# Mutating a nanobody against MraZ

The target was the transcriptional regulator MraZ: MFFFGEFNYKLDEKGRIPVPPRFRIPLKDGFFLTPGPDNCINAYSIREWQTLSEKINSAVSSPSKLRKLKRAVFGQAFPAAIDGQGRVSLPESLRLHAGIAAEAVVVGVSDHLEIWAKETWDIEKADDQEQAWQILEGLENR

The starting nanobody, numbered sequentially along its chain: QVQLVETGGGLVQPGGSLRLSCTASGFTFSDYLMTWYRQAPGKQRELVAVINGINGRTNYTDSVRGRFTISRDNTKNMVYLQMNSLKPEDTAVYYCNVPADNSWGQGTQVTVSS

The two are predicted to dock like this:
């Protein structure tokens, strides 16, 4: 499963956005929304959610750090589904986390989707573009 | 009801520093992503800085990156903007904002002039 691209949407009055049509099949059986480590909502297919859970449960770290991580990721997560109009409802607490009011950007980042407030995404995207290739070069120098 | 009050604006020379404060009330502050915007005369408001309530993640518009620092104190319901190396183009009314609630403060004037 590979999520990619950038999709701009407006929220309706019920706090819903469209799910990009190309991702509706991978997400048709449900998916999970959780606060991202960045200023966004993370969306995981059931498959990617299981992969993330296995990675976290097998991580080597202090017990205290693992408990904080599990609470942040799983304790604040919401099940989600695509409705009959191809939309998903964004829970209020996740909108508060991401600062989403009227406009959102859905971004595919390989193993999940991210849902950003439009203006927050614009500054993140600019920052990412300045750093991405330096980060990649750093990985090559291992 | 969400209420936001900005303070700390003023007149400063180029290269100077100011610290803006925003006091928030009427909501559970720690859950909210908080922002600073600014509006120069004759221009639209622009996002300056953002700070996440849950994870503390910050980000900045390019023109202030490295010069401005946003921070928050959830125990005091405060958001701060430390502005260093101020330039004339930073002259604006600065607003504290809760984007998810579309709530704004009254603004505080920052003027950078020789």
């Amino acid at each position: 499963m590979f999520f990619f691209g950038e999709f701009n949407y407006k929220l309706d009055e019920k706090g819903r956005i469209p799910v990009p049509p190309r991702f509706r099949i991978p997400l048709k059986d449900g998916f999970f929304l959780t606060p991202g480590p960045d200023n966004c909502i993370n969306a995981y297919s059931i498959r990617e959610w299981q992969t993330l859970s296995e990675k976290i449960n097998s991580a080597v770290s202090s017990p205290s750090k693992l408990r904080k991580l599990k609470r942040a990721v799983f304790g604040q997560a919401f099940p989600a589904a695509i409705d009959g109009q191809g939309r998903v409802s964004l829970p209020e607490s996740l909108r508060l986390h991401a600062g989403i009011a009227a406009e959102a950007v859905v971004v595919g980042v390989s193993d999940h989707l991210e849902i950003w407030a439009k203006e927050t995404w614009d500054i993140e995207k600019a920052d990412d573009q300045e750093q991405a290739w330096q980060i990649l070069e750093g990985l090559e120098n291992r | 009801q969400v209420q936001l009050v900005e303070t700390g604006g003023g007149l400063v020379q180029p290269g100077g520093s100011l610290r803006l404060s925003c006091t928030a009330s009427g909501f559970t502050f720690s859950d909210y992503l908080m922002t600073w915007y600014r509006q120069a005369p004759g221009k639209q408001r622009e996002l300056v800085a953002v700070i996440n309530g849950i994870n503390g993640r910050t980000n900045y518009t390019d023109s202030v990156r490295g010069r401005f620092t946003i921070s928050r104190d959830n125990t005091k319901n405060m958001v701060y903007l430390q502005m260093n190396s101020l330039k004339p183009e930073d002259t604006a009314v600065y607003y504290c904002n809760v984007p998810a609630d579309n709530s704004w403060g009254q603004g505080t004037q920052v003027t950078v002039s020789s």

All structures and binding effects here, however plausible, were computed rather than measured.

## CDR1, CDR2 and the acidic residues of MraZ

The first mutant changed Leu33 to Asn in the nanobody's CDR1. The leucine rested against MraZ's Asn39, His97, Ala98 and Gly99, and its backbone hydrogen-bonded to that of MraZ's Leu96.

This variant was predicted to lose much of its affinity, and it could not be placed reliably on the target. Asparagine is similar in size to leucine but polar, so the site probably needed a hydrophobic side chain. The starting design remained the running best.

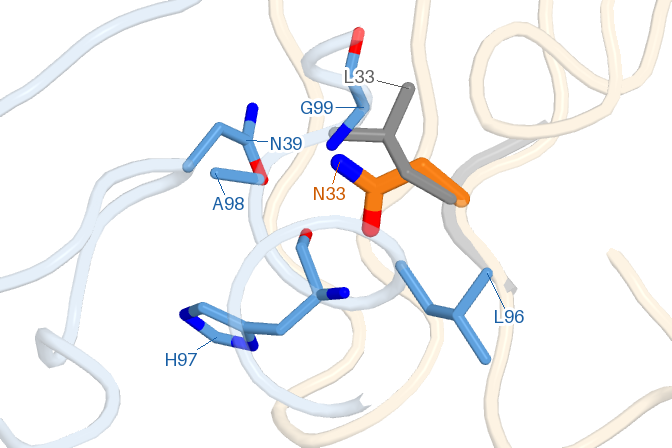
Leu33 to Asn overlaid on the earlier pose, with the old side chain gray, the new one orange, and MraZ's Asn39 and Leu96 to Gly99 blue. Each close-up shows one of several predicted models, with close polar atoms joined by dashes; the discussion ignores those that don't recur across predictions.

In CDR2, the next mutation was Arg57 to Val. The arginine lay against a target loop, forming a salt bridge with Asp38 and a hydrogen bond to the backbone of Pro37.

Relative to the running best, valine made the predicted interaction far weaker, with no dependable binding mode. A short, uncharged side chain can supply neither of those polar interactions, which likely explained the loss.

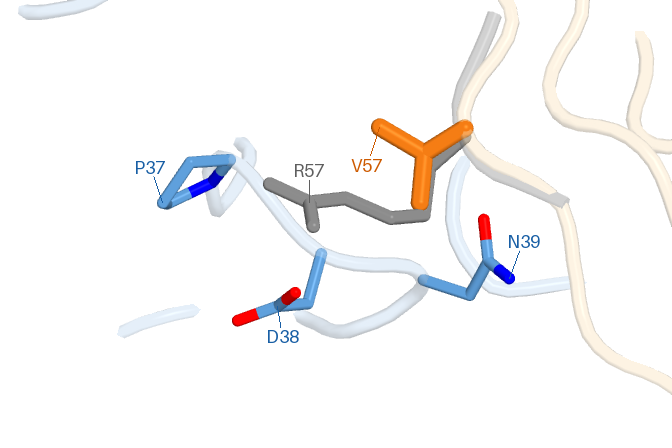
Arg57 to Val overlaid on the earlier pose, beside MraZ's Pro37, Asp38 and Asn39.

Further along the nanobody came Asn59 to Thr. The asparagine met a target helix, touching Ile123 and hydrogen-bonding to Glu124.

With threonine introduced, modelled binding held about steady. Thr59 still touched Ile123, but the hydrogen bond disappeared, and the nanobody's Arg65 no longer packed against MraZ's Asp127. Neither lost contact seemed essential, though the mutation offered no advantage and was dropped.

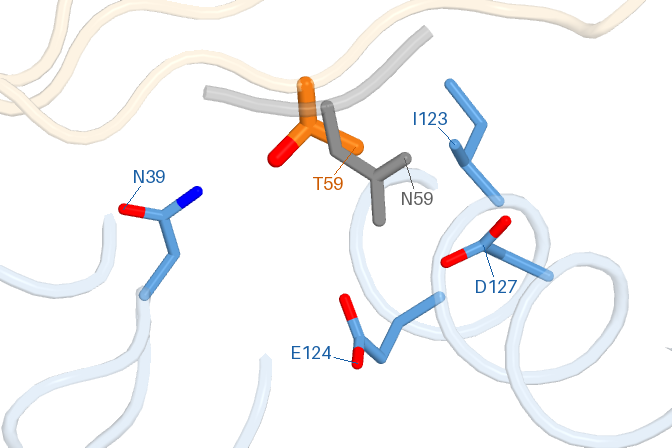
Asn59 to Thr, with MraZ's Asn39, Ile123, Glu124 and Asp127.

Back in CDR1, Asp31 to Glu lengthened a residue that only grazed the target's Leu96 and His97.

Carrying glutamate, the nanobody was expected to attach about as firmly as before. Glu31 brushed the same residues just as lightly. At the rim of the interface, an extra methylene with the same charge probably changed little, and Asp31 stayed.

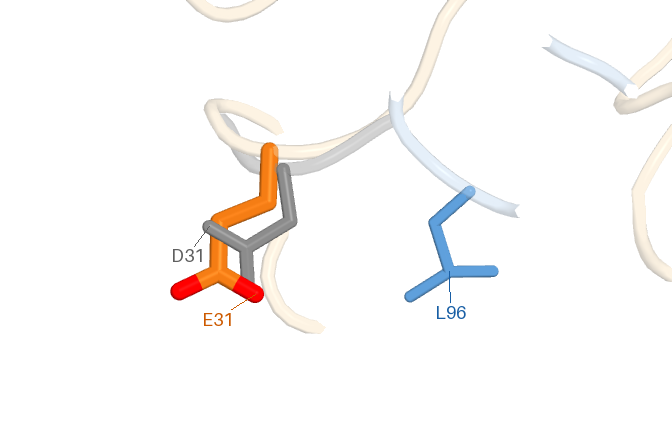
Asp31 to Glu, near MraZ's Leu96.

Arg57 to Asp reversed the charge of the nanobody residue that paired with MraZ's Asp38 and bonded to the Pro37 backbone.

When this mutation was applied, predicted binding fell sharply, and no convincing complex emerged. Besides removing the salt bridge, it would have set a negative charge near Asp38. Repulsion may have contributed, although neutral valine had also fared very badly.

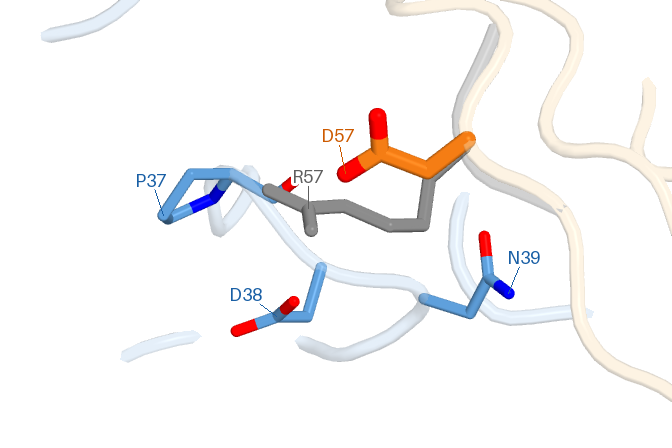
Arg57 to Asp overlaid on the earlier pose, beside MraZ's Pro37, Asp38 and Asn39.

Asn59 to Ser shortened the nanobody side chain that touched MraZ's Ile123 and hydrogen-bonded to Glu124.

The serine variant was predicted to keep roughly the affinity of the running best. Ser59 preserved both interactions. Since threonine had done about as well without the hydrogen bond, this position appeared to accept small polar residues whether or not they bonded to Glu124. Asn59 was retained.

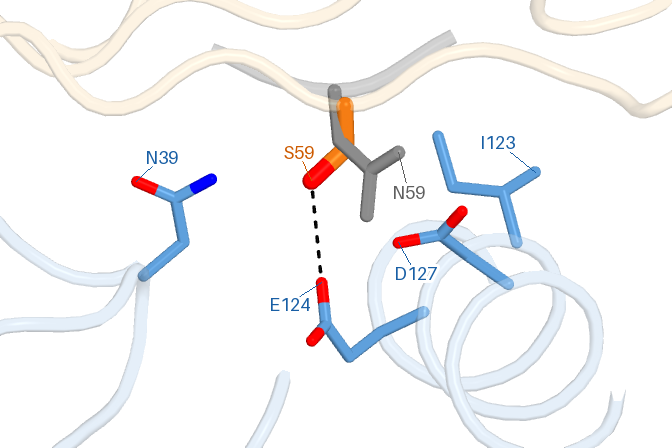
Asn59 to Ser, with MraZ's Asn39, Ile123, Glu124 and Asp127.

## Around the Leu96 helix and the Asp38 loop of MraZ

Tyr32 to Trp enlarged a CDR1 aromatic that leaned on the target's Leu96.

Compared with the running best, tryptophan made the computed interaction much weaker, and the nanobody's placement became uncertain. The bulkier double ring may not have fitted beside the helix, or it may have disturbed the neighboring Leu33. Swapping one aromatic for another was no guarantee of a mild change.

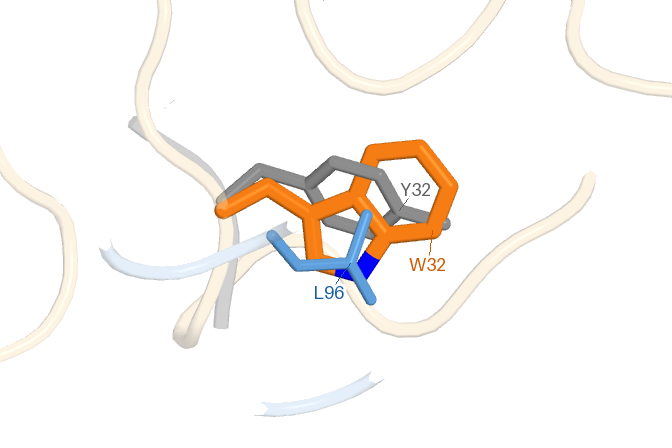
Tyr32 to Trp, next to MraZ's Leu96.

In CDR3, Pro99 to Leu replaced a residue that sat against MraZ's Gly99.

Introducing leucine gave far looser predicted binding, without a trustworthy pose. Proline is compact and restricts the backbone, so it may have held this short CDR in shape. Leucine would have removed that restraint while adding bulk, and either effect could have been responsible.

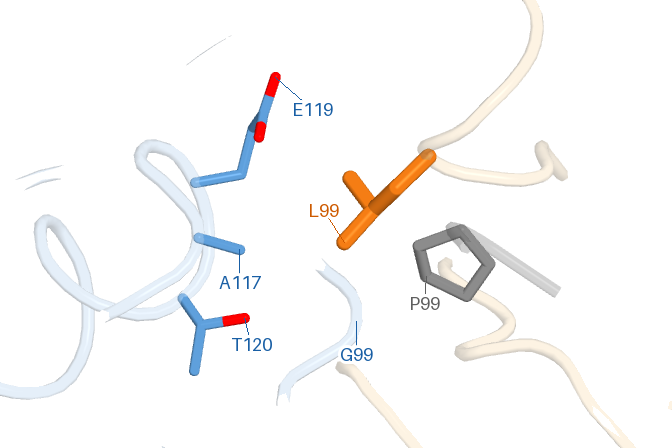
Pro99 to Leu, with MraZ's Gly99, Ala117, Glu119 and Thr120.

Arg57 to Met put a long, flexible, neutral side chain in place of the nanobody arginine that engaged MraZ's Pro37 and Asp38.

With methionine, the nanobody was expected to attach far less firmly, and again it had no well-defined position on the target. Methionine mimics much of arginine's reach, so length alone seemed insufficient. The charged, hydrogen-bonding tip was the more likely requirement.

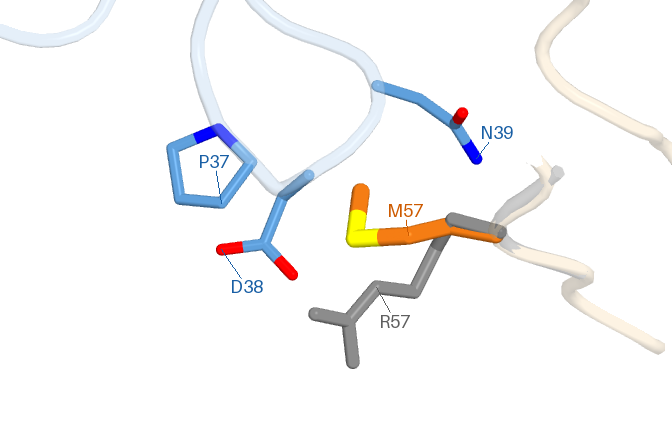
Arg57 to Met overlaid on the earlier pose, beside MraZ's Pro37, Asp38 and Asn39.

Asn52 to Gly removed a CDR2 side chain that hydrogen-bonded to the target's Asn39 and to the backbone of His97.

Once this change was made, predicted binding went down, and the docking was no longer reliable. The asparagine had linked separate stretches of MraZ, which glycine has no side chain to do. Added flexibility in CDR2 could also have been a cost.

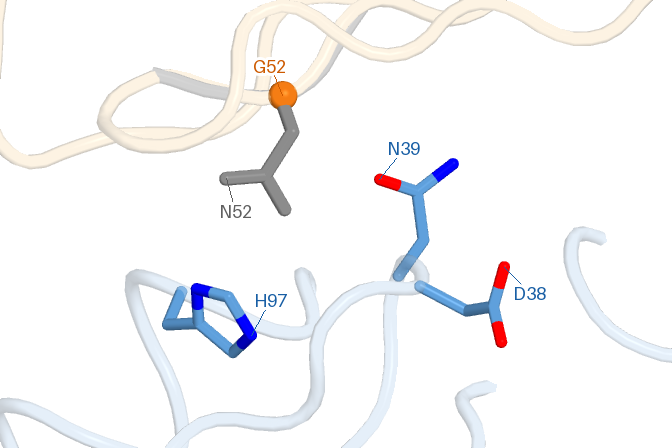
Asn52 to Gly overlaid on the earlier pose, with MraZ's Asp38, Asn39 and His97.

Ala100 to Phe placed a large ring in CDR3, where alanine's methyl group had nestled against MraZ's Leu96 and Gly99.

The phenylalanine variant was predicted to lose affinity, and its binding mode was unresolved. The nanobody came close to the end of the target helix here, probably leaving too little room for a ring.

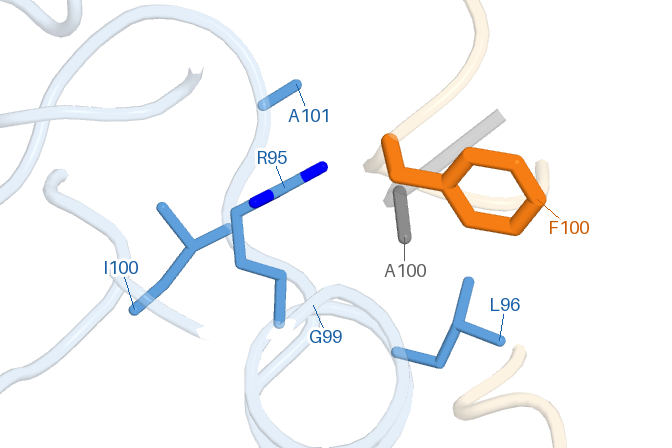
Ala100 to Phe, with MraZ's Arg95, Leu96, Gly99, Ile100 and Ala101.

Arg57 to Leu brought a branched hydrophobic residue to the nanobody position that bonded with MraZ's Asp38 and the Pro37 backbone.

Against the running best, leucine weakened the modelled interaction, though less severely than valine, aspartate or methionine. It too yielded no credible pose, so its milder loss had no clear structural explanation. All these replacements lacked a positive charge, consistent with a need for one opposite Asp38. The starting design was still the running best.

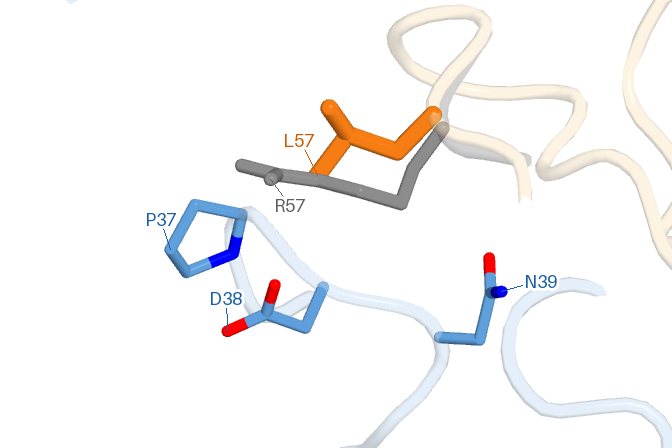
Arg57 to Leu overlaid on the earlier pose, beside MraZ's Pro37, Asp38 and Asn39.

## The tip of CDR2

Gly53 to Ser added a small side chain at a nanobody position with no consistent target contact.

With serine in place, predicted binding was tighter, and this mutant became the running best. Ser53 made no lasting contact either, but its neighbors' contacts shifted. The nanobody's Ile54, already against MraZ's His97, now also reached Pro35. Meanwhile, Asn52 lost its hydrogen bond to the His97 backbone, and Arg57 lost its bond to the Pro37 backbone.

Serine allows fewer backbone conformations than glycine, so it may have helped indirectly by settling the loop. The result also suggested that those hydrogen bonds were dispensable, and that Arg57 mattered mainly for its salt bridge.

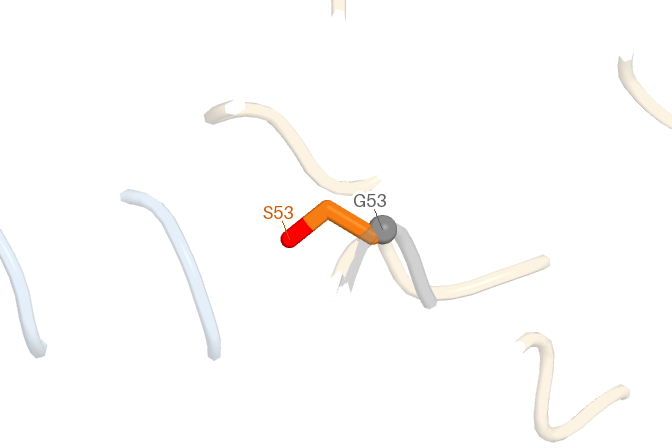
Gly53 to Ser, with no MraZ residue close enough to be drawn.

On the Ser53 background, Ile54 to Leu reshaped the nanobody side chain lying against MraZ's Pro35 and His97.

Carrying leucine, the nanobody was expected to attach much more firmly, making this the new running best. Leu54 touched the same target residues, and the nanobody's Asn52 now also packed against His97. Leucine branches one carbon further from the backbone than isoleucine, which may have let it fit the proline and histidine rings more snugly. The contacts alone did not account for so large a gain.

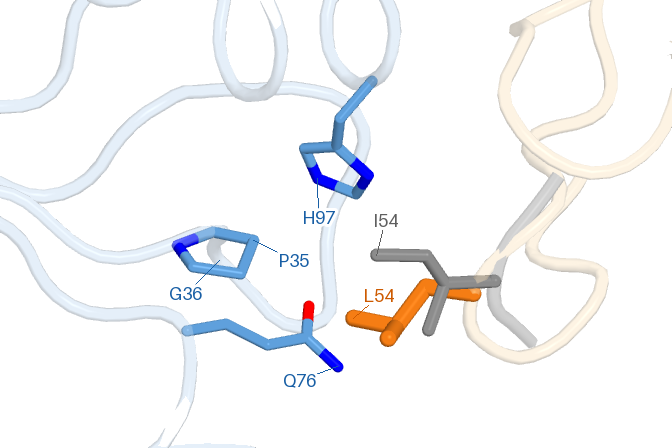
Ile54 to Leu, with MraZ's Pro35, Gly36, Gln76 and His97.

Leu54 to Ser then put a small polar residue where the nanobody's leucine had covered MraZ's Pro35 and His97.

When this mutation was applied, computed binding dropped steeply. Ser54 lost Pro35 and only skimmed His97. The nanobody's Asn52 regained its hydrogen bond to the His97 backbone but stopped packing against that residue. The restored bond apparently could not make up for the missing hydrophobic contact, and Leu54 was kept.

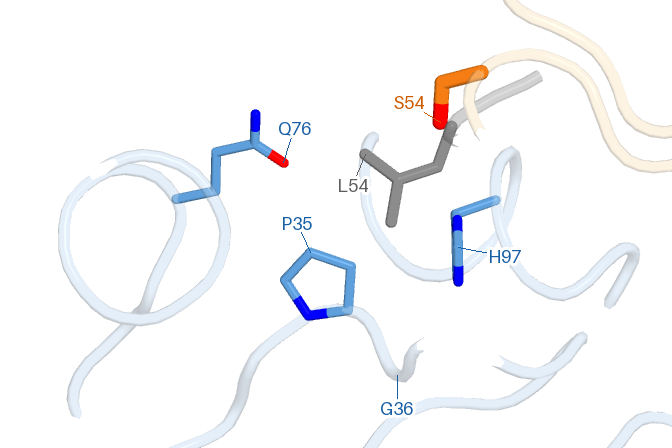
Leu54 to Ser, with MraZ's Pro35, Gly36, Gln76 and His97.

With Ser53 and Leu54 in place, Asn55 to Phe replaced a nanobody residue that hydrogen-bonded to the backbone of MraZ's Pro37.

This variant was predicted to gain affinity and became the running best. Phe55 gave up the hydrogen bond and spread its ring across the target's Gly36, Pro37, Ala72 and His97. It probably extended the hydrophobic patch beside Leu54, burying enough surface to outweigh a polar bond that water could readily replace.

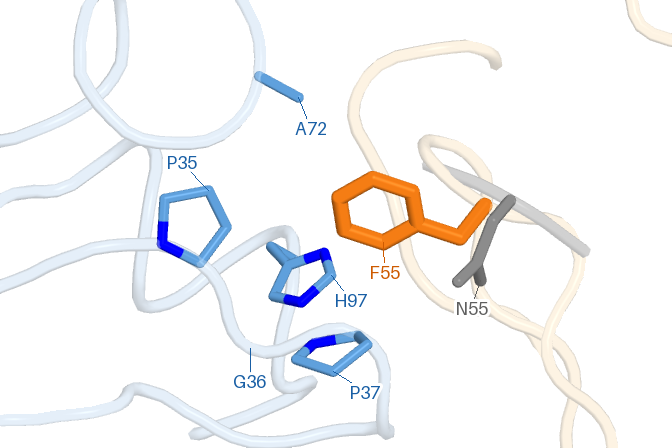
Asn55 to Phe, with MraZ's Pro35, Gly36, Pro37, Ala72 and His97.

## The whole interface

The best design combined Gly53 to Ser, Ile54 to Leu and Asn55 to Phe. It was predicted to bind far better than the starting nanobody, with a confidently modelled interface.

Its sequence: QVQLVETGGGLVQPGGSLRLSCTASGFTFSDYLMTWYRQAPGKQRELVAVINSLFGRTNYTDSVRGRFTISRDNTKNMVYLQMNSLKPEDTAVYYCNVPADNSWGQGTQVTVSS

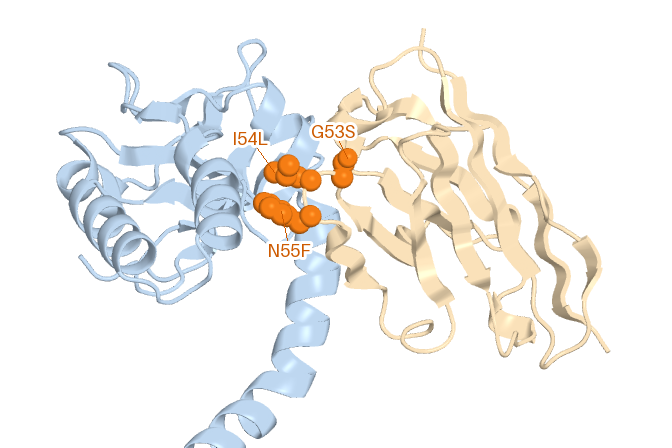
The final complex, with MraZ pale blue, the nanobody pale orange and the side chains that differ from the start as orange spheres.

The predictions favored hydrophobic coverage of MraZ's Pro35 to Pro37, Ala72 and His97. On the nanobody, that meant leucine at 54, which also reached the target's Gln76 in the final model, and phenylalanine at 55, with serine at 53 probably supporting the loop. They also favored keeping Arg57 opposite MraZ's Asp38 and Asn52 bonded to its Asn39. Around the target's Leu96 to Gly99, the preferred nanobody residues were Tyr32, a hydrophobic Leu33 and the compact Pro99 and Ala100.

Nanobody positions 31 and 59 tolerated the conservative changes tried. Its framework residues Tyr37, Leu47 and Arg65 contacted MraZ's Glu119, Ile123 and Asp127 but were never mutated, so their importance remained unknown. The same went for its Asp62, which sat near the like-charged Glu130 of the target.

The changes to avoid, by these predictions, were small or polar replacements for the nanobody's leucines at 33 and 54, loss of the side chain at 52, loss of the positive charge at 57, and extra bulk at 32, 99 or 100.